# Design review: a minibinder against a DUF4394 domain-containing protein

The target was a DUF4394 domain-containing protein from Alphaproteobacteria; the sequence used may be one domain of it. The binder was a 64-residue minibinder. No binding measurement backs any outcome below, and no solved structure backs any pose: both were computed.

Target sequence: MPAQDPFQLYQRGASAPAADAFSITPNDGTDLATAARAIYVGGGGDLAVVTLGGTSITFVSVAAGSVLPCSVARVLATNTTATDIVGLV

Starting binder sequence: SSIIIDYKGFTIEQLQFMLSAMDVLLEILTKDGKVSPEALSNLYEQQGEIEKALREAEAKEESE

This is the structural model for those sequences.
């Protein structure tokens, strides 16, 4: 009989796959209707965001076709030169 | 000068989310047809890196 930890059934049991994608128009004054769990950038450039923690961060020179795994509350128009921005939930 | 993500620190749940996100994105972007060849190539490359990281993470759990 294998000596197994009976709690292995609770590990990794809940996966939260991406359920939807929504286009983002950068806006300095308005939070996203739903916080994104990742951000896609289709046109390369800088991406300025406010994280769920309230921190303002600018990702510099994000390559076209990148998906950034970051929890984002707002995408700022100021300092954002990236285009075709999509949020993922 | 592209941002590089090290997936070795990601949990299986995080990797599964990223792959699901990429499936949703690729479906939308290829249907629309407006994605640049560079963006599409980079997306596929990132997807491959995440798939590899997920296989390695799953294999590590199985081997106990």
């Amino acid at each position: 009989m294998p000596a197994q930890d009976p709690f292995q059934l609770y590990q990794r049991g809940a996966s939260a796959p991406a359920a939807d994608a929504f286009s983002i128009t950068p806006n300095d004054g308005t939070d996203l209707a739903t916080a994104a769990r990742a951000i896609y950038v289709g046109g390369g450039g800088d991406l300025a965001v406010v994280t769920l923690g309230g921190t303002s961060i600018t990702f510099v020179s994000v390559a076209a076709g990148s998906v950034l795994p970051c929890s984002v509350a707002r995408v700022l128009a100021t300092n954002t030169t990236a285009t075709d921005i999509v949020g993922l939930v | 000068s592209s941002i590089i993500i090290d997936y070795k620190g990601f949990t299986i749940e995080q990797l599964q989310f990223m792959l699901s996100a990429m499936d949703v994105l690729l479906e939308i972007l290829t249907k629309d047809g407006k994605v640049s060849p560079e963006a599409l190539s980079n997306l596929y490359e990132q997807q491959g890196e995440i798939e590899k990281a997920l296989r390695e993470a799953e294999a590590k759990e199985e081997s106990e």

## The site and the starting interface

The site was largely a surface of strands, formed by the target's A19 to A21, R37, A38, Y40, F59, G65 to P69, V86 and L88. Loop residues, including P17, A18, V60, V62 and A64, bordered it. Much of this surface was hydrophobic, but the strands and loops also offered backbone groups for hydrogen bonds.

The starting binder met it with three segments. In its N-terminal loop, S1 hydrogen-bonded to the target's S61, I3 sat against F59 and L68, and both I5 and F10 covered P69. In helix 1, F17 lay against the target's A18, R37 and A38, M18 against V67 and P69, S20 against P17 and A18, and A21 against L88. Further along, L25 filled in around Y40, V86 and L88, and L29 also reached Y40. In helix 2, A39 touched the target's A64, N42 and L43 covered G65, and L43 met Y40 as well. The side chains of N42 and Q46 hydrogen-bonded to the target's backbone at A64 and V67.

Each round tested one or more replacements on the current lead, which changed only when a variant was predicted to be better.

## Round 1: T11V/E61D

In the computed model, T11V/E61D rendered the binder less sticky toward the target, so the starting design stayed the lead. Position 11 was in the loop before helix 1 and position 61 near the end of helix 2. Neither had a lasting contact with the target before or after. The losses came elsewhere: the binder's I3 left the target's F59 and L68, and I5 left P69. Weaker hydrophobic cover from the loop may explain the drop, but the round could not say which replacement caused it.

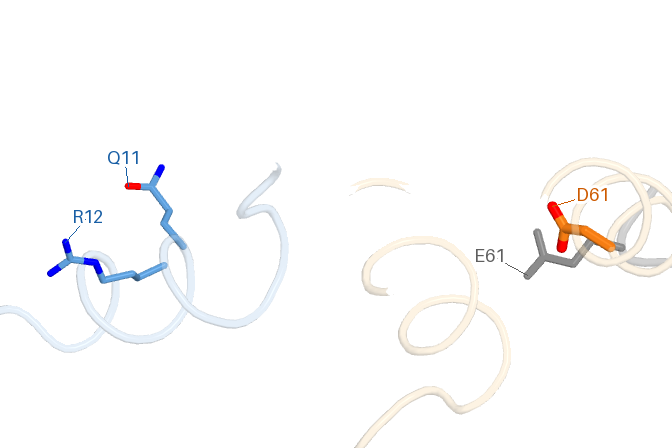
Close-up of E61D near target residues Q11 and R12, with the old side chain in gray, the new one in orange and the target in blue. In every panel, a dashed line is a polar contact in that particular model; the text goes by what most predictions agree on, which may be fewer bonds.

## Round 2: Q16D

The Q16D variant's predicted grip on the target was about as tight as before, and the lead was kept. Q16 was in helix 1 but made no lasting contact with the target, and neither did D16. The swap put a shorter, negatively charged side chain in place of a neutral one. With no target residue close by, that change probably had little to act on.

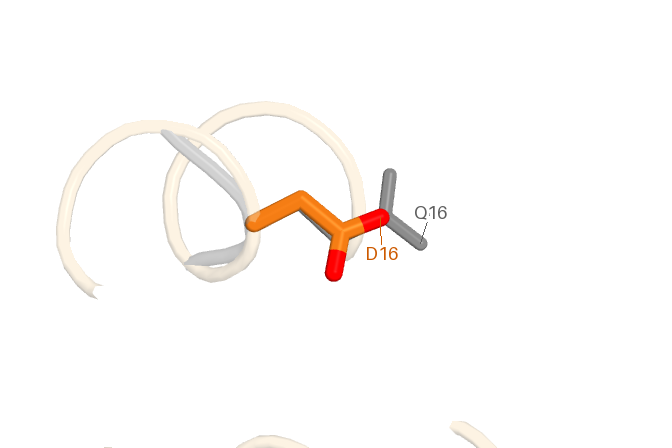
Close-up of Q16D, with the old binder laid onto the new pose and no target residue close enough to be drawn.

## Round 3: I3P/L25I

Relative to the current lead, I3P/L25I made the binder a roughly equivalent predicted binder of the target, and it was not carried forward. In the loop, I3 had covered the target's F59 and L68, while P3 only grazed S66. In helix 1, I25 kept all of L25's partners: Y40, V86 and L88. The pose shifted, bringing the binder's V24 against the target's A18 and L88 and adding a backbone-to-backbone hydrogen bond between the binder's L43 and the target's G65. These gains may have offset the lost isoleucine contacts.

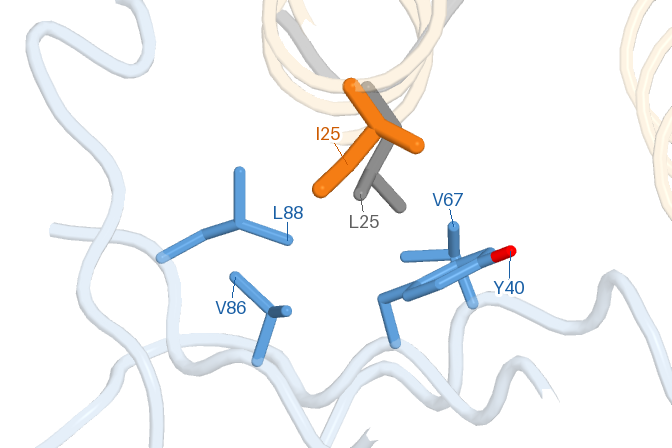
Close-up of L25I beside target residues Y40, V67, V86 and L88.

## Round 4: S2N/L25I

In the computed model, S2N/L25I rendered the binder stickier toward the target, and it became the current lead. N2 grazed the target's S61 and A63 just as S2 had, and I25 again held Y40, V86 and L88. The same gains appeared as in the previous round: V24 against the target's A18 and L88, and the backbone bond from L43 to G65. This time the binder's I3 remained in place and kept F59, though it lost L68. Keeping that hydrophobic contact may have helped, but S2N was also new, so the credit could not be divided.

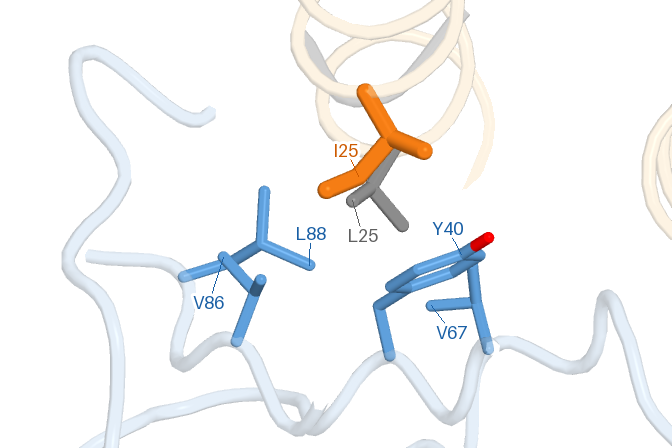
Close-up of L25I in the S2N/L25I variant, beside target residues Y40, V67, V86 and L88.

## Round 5: D6E/F10V

The D6E/F10V variant's predicted grip on the target was much looser than before, and the lead stayed. Both positions were in the loop before helix 1. D6 had no lasting contact with the target, and E6 found none. F10 had covered the target's P69, which the smaller V10 no longer reached. The pose also shifted, costing V24 its contact with the target's A18 and L43 its backbone bond to G65. Too short a side chain at position 10 is a plausible cause, although D6E was not tested separately.

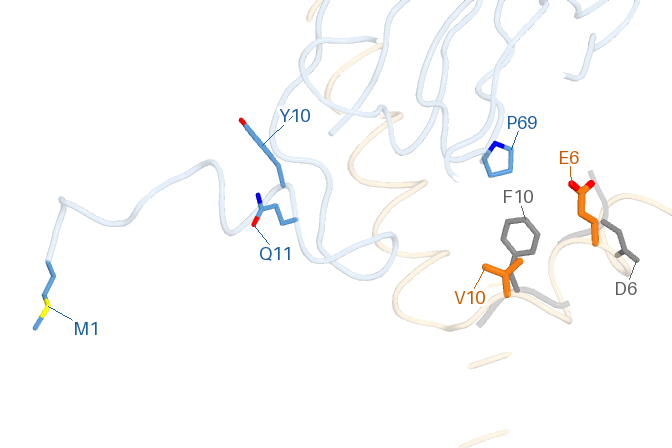
Close-up of F10V and D6E near target residues M1, Y10, Q11 and P69.

## Round 6: S1T

Relative to the current lead, S1T made the binder a poorer predicted binder of the target, and it was dropped. In the lead, S1 at the start of the loop only brushed the target's V60 and S61. T1 formed a backbone-to-backbone hydrogen bond with V60, which looks like a gain. The contacts therefore do not explain the result.

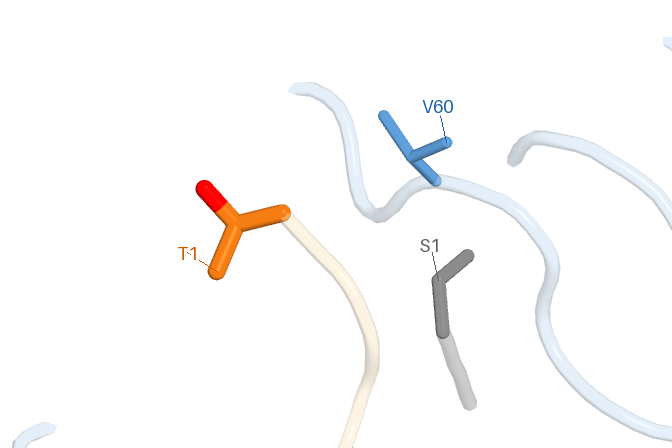
Close-up of S1T at target residue V60, with the old binder laid onto the new pose.

## Round 7: I3N/Q14E/M18L/S20A

In the computed model, I3N/Q14E/M18L/S20A rendered the binder less sticky toward the target, and the lead was unchanged. In the loop, I3 had covered the target's F59, and N3 had no lasting contact. In helix 1, position 14 stayed clear of the target. L18 kept P69 but lost V67, and A20 gave up the side-chain hydrogen bond that S20 had made to the backbone of A18. The pose shifted, and F17 exchanged A18 for L88 and V89. Putting a polar asparagine where isoleucine had met a hydrophobic patch may have hurt, but four replacements arrived together and none can be blamed alone.

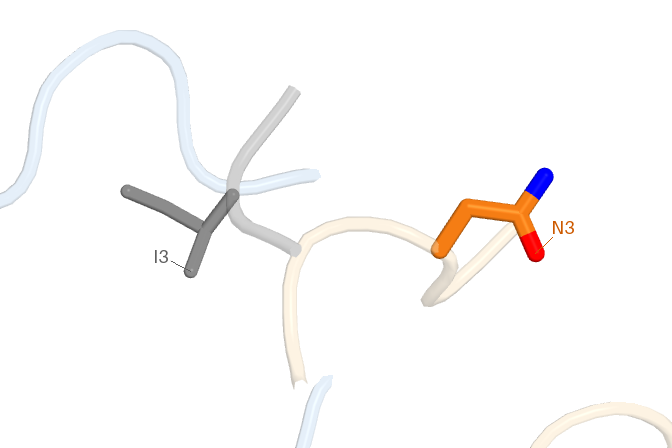
Close-up of I3N, with the old binder laid onto the new pose and no target residue close enough to be drawn.

## Round 8: I5L

The I5L variant's predicted grip on the target was looser than before, and the lead stayed. Position 5 was in the loop, and both I5 and L5 covered the target's P69. Elsewhere, the binder's M22 lost its contact with V67. Isoleucine and leucine are equally greasy but branch at different points, so the difference was probably one of shape rather than hydrophobicity.

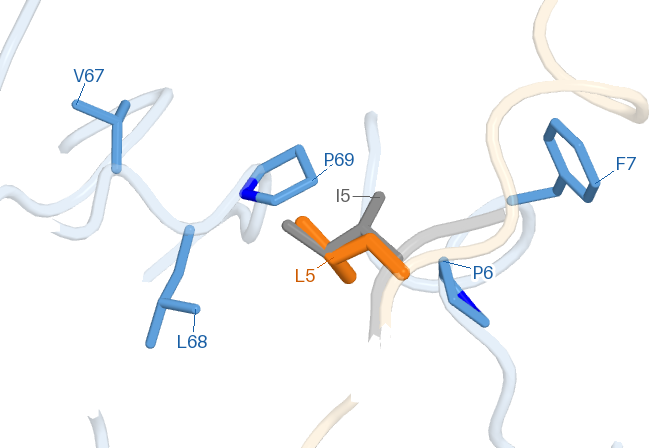
Close-up of I5L near target residues P6, F7, V67, L68 and P69.

## Round 9: M22V

Relative to the current lead, M22V made the binder a better predicted binder of the target, and it was carried forward. Position 22 was in helix 1, where M22 had covered the target's V67. V22 kept that contact with a smaller, less flexible side chain. The binder's S20 lost its packing against A18, evidently a tolerable cost. A compact hydrophobic group may simply suit the space over V67 better than a long one.

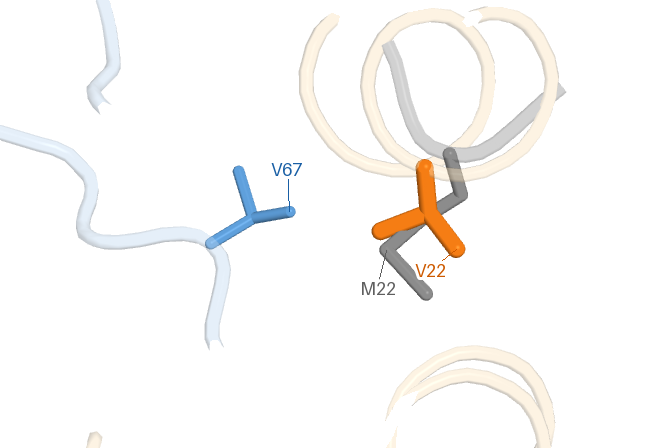
Close-up of M22V at target residue V67, with the old binder laid onto the new pose.

## Round 10: Q46D

In the computed model, Q46D rendered the binder far less sticky toward the target, and the lead was kept. From helix 2, the side chain of Q46 had hydrogen-bonded to the target's backbone at V67 and lain against that residue. D46 only skimmed it, and the hydrogen bond was gone. S20 regained its contact with the target's A18, but that did not make up the loss. Aspartate is shorter than glutamine and carries a negative charge, and either difference could explain the drop.

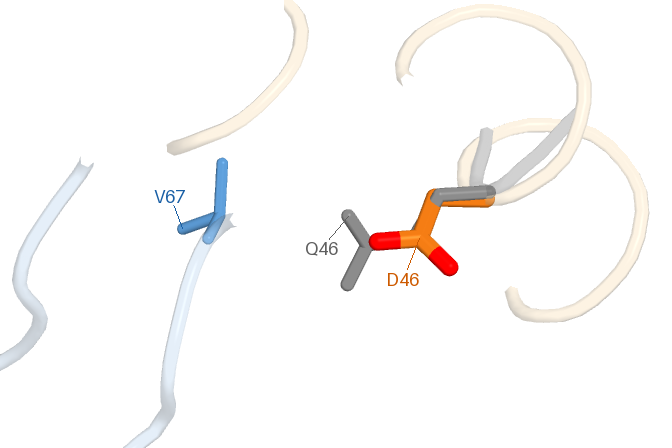
Close-up of Q46D at target residue V67, with the old binder laid onto the new pose.

## Round 11: S1H

The S1H variant's predicted grip on the target was looser than before, and it was set aside. At the start of the loop, H1 brushed the target's V60 and S61 much as S1 had. No other contact was recorded as changing, so the interface offers no explanation for the drop.

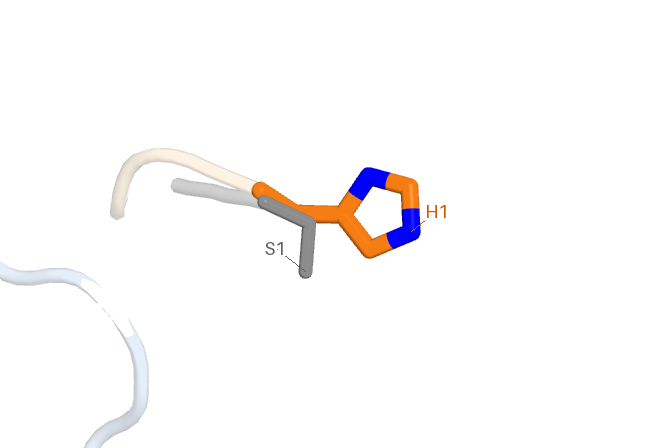
Close-up of S1H, with no target residue close enough to be drawn.

## Round 12: F10E

Relative to the current lead, F10E made the binder a far poorer predicted binder of the target, and the lead stayed. F10 had covered the target's P69 from the loop, and E10 made no lasting contact. The neighboring I5 picked up L68, which was not enough to compensate. A charged side chain is a poor substitute for a hydrophobic one against proline, the likely reason for the drop.

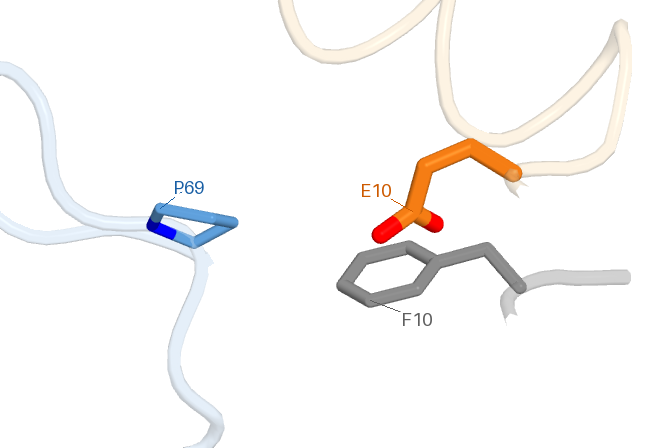
Close-up of F10E at target residue P69.

## Round 13: F17M/L19V/A39Q/Q46T

In the computed model, F17M/L19V/A39Q/Q46T rendered the binder far less sticky toward the target, and the lead was unchanged. The prediction did not settle on a reliable placement, so the new contacts cannot be read. In the lead, F17 in helix 1 had covered the target's R37 and A38, while L19 had made no lasting contact. In helix 2, A39 had met A64, and Q46 had held V67 through packing and its side-chain hydrogen bond. Three contacting positions changed at once, so the cause could not be assigned.

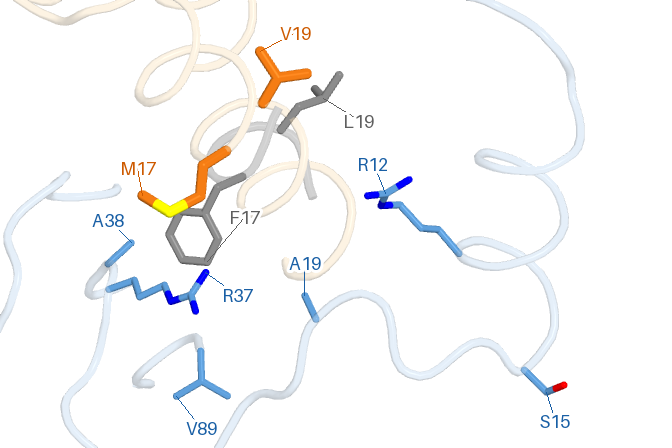
Close-up of F17M and L19V near target residues R12, S15, A19, R37, A38 and V89.

## Round 14: F17L

The F17L variant's predicted grip on the target was far looser than before, and the lead was kept. Here F17 was the only residue changed, and again no dependable placement emerged. The aromatic side chain had covered the target's R37 and A38 from helix 1. Leucine is also hydrophobic but smaller and without a ring, so the size or flatness of phenylalanine probably mattered.

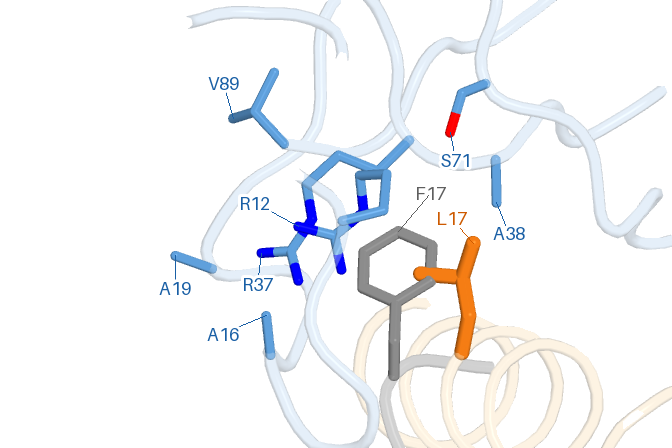
Close-up of F17L near target residues R12, A16, A19, R37, A38, S71 and V89.

## Round 15: L19I/V22A/E38D/E51Y

Relative to the current lead, L19I/V22A/E38D/E51Y made the binder a poorer predicted binder of the target, and it was dropped. Positions 19 and 51 had no lasting contact with the target before or after. In helix 1, V22 had covered the target's V67, which A22 did not. In helix 2, E38 had lain against A64, and the shorter D38 hardly reached it. Nearby, N42 lost G65 and L43 lost Y40. Shortened side chains at 22 and 38 may have loosened the fit, though their effects were not separated.

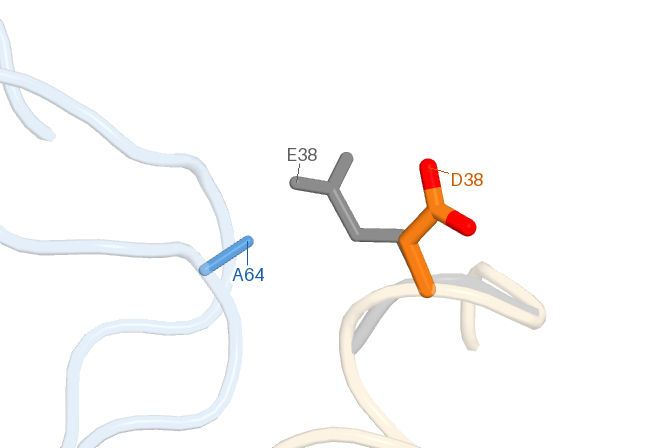
Close-up of E38D at target residue A64.

## Round 16: I4F/F10M/M18L/V24L

In the computed model, I4F/F10M/M18L/V24L rendered the binder stickier toward the target, and it became the current lead. In the loop, I4 had made no lasting contact, while F4 covered the target's F59, V60 and V62. M10 stayed on P69 as F10 had. In helix 1, L18 kept both V67 and P69, and L24 exchanged L88 for A18 and D20. Elsewhere, N2 gained a hydrogen bond to the target's S66 and I5 gained L68, while I3 gave up F59. The added hydrophobic cover from F4 is a likely contributor, but the four replacements were not tested separately.

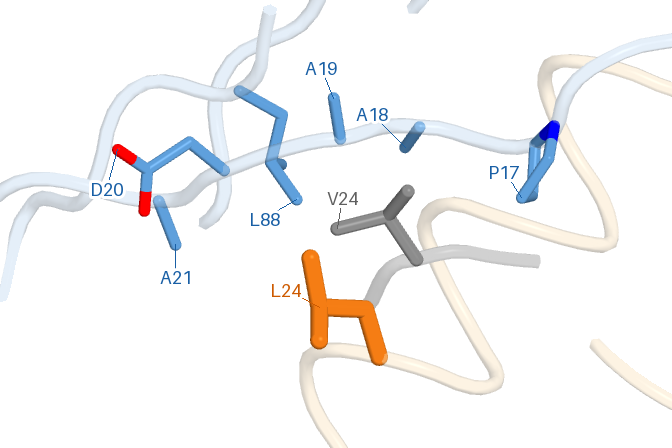
Close-up of V24L near target residues P17, A18, A19, D20, A21 and L88.

## Round 17: I5V/S20A

The I5V/S20A variant's predicted grip on the target was about as tight as before, and the lead stayed. In the loop, V5 kept the target's P69 but lost L68. In helix 1, A20 lost the side-chain hydrogen bond to the backbone of A18 but lay against both P17 and A18. F17 gained L88 and V89, and N42 gained a hydrogen bond to S66. In return, N2 lost its bond to S66, F4 lost V60 and L18 lost V67. Gains and losses seem to have roughly balanced.

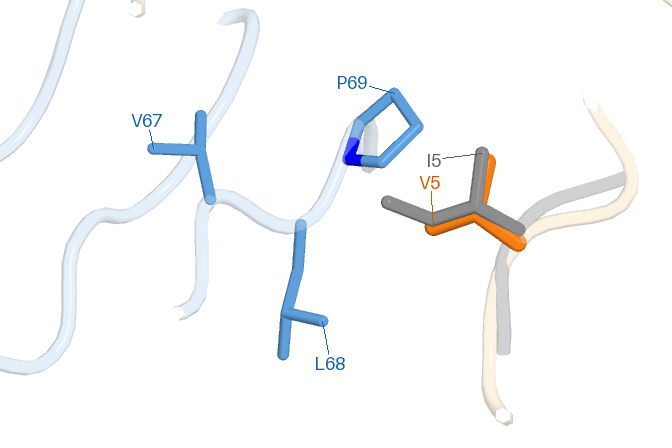
Close-up of I5V near target residues V67, L68 and P69.

## Round 18: L18H

Relative to the current lead, L18H made the binder a far poorer predicted binder of the target, and it was not carried forward. From helix 1, H18 still met the target's V67 and P69 and even added a side-chain hydrogen bond to the backbone of V67. But the pose shifted: N2 lost its bond to S66, F4 lost V60 and L24 lost A18. Histidine is more polar than leucine, so it probably suited this hydrophobic spot poorly despite the new bond.

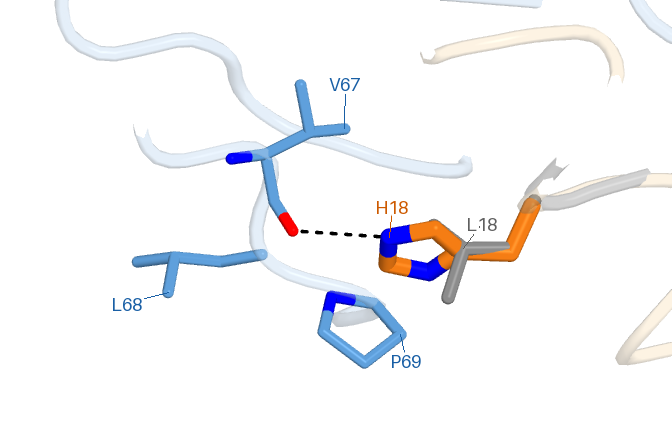
Close-up of L18H near target residues V67, L68 and P69, with the old binder laid onto the new pose.

## The final design

The overall best was the variant from round 16, predicted to bind far better than the starting design. It carried S2N, I4F, F10M, M18L, M22V, V24L and L25I.

Final binder sequence: SNIFIDYKGMTIEQLQFLLSAVDLILEILTKDGKVSPEALSNLYEQQGEIEKALREAEAKEESE

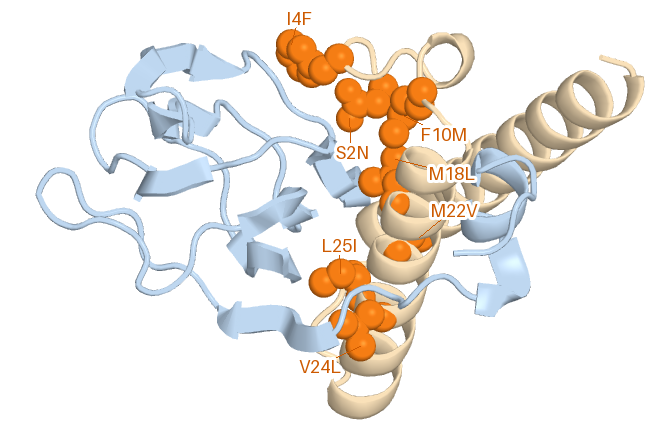
The whole final complex, with the target in pale blue, the binder in pale orange and the side chains that differ from the start as orange spheres.

## What this target wants from a binder

The predictions favor a continuous hydrophobic face, with a few polar side chains placed to meet the target's backbone. In helix 1, position 17 calls for phenylalanine against the target's A18, R37 and A38; leucine alone was enough to undo the predicted binding. Position 18 favors leucine over histidine against V67 and P69. Position 22 favors valine over methionine on V67, and alanine there was part of a poorer combination. Isoleucine at 25 suits Y40, V86 and L88, though it was never tested alone.

In the loop, position 10 needs a hydrophobic side chain long enough to cover P69. Phenylalanine and methionine both reached it; glutamate failed clearly, and valine did so alongside another change. Isoleucine is the safer choice over leucine at position 5, while valine was tolerated in a pair. Phenylalanine at 4 is promising for F59, V60 and V62, with its own share of the gain still unproven. Position 1 is best left as serine, for reasons the contacts do not show.

In helix 2, Q46 should stay, since its neutral side chain both packs against V67 and hydrogen-bonds to the backbone there, and aspartate lost most of that. N42 and L43 appear to anchor the binder around A64, G65 and Y40, but neither was ever replaced, so their importance is inferred from contacts alone.

What to avoid is charge or added polarity where the binder covers V67 and P69, and side chains too short to reach their partners. A new hydrogen bond is not enough by itself: S1T and L18H each gained one and were still predicted to bind less well.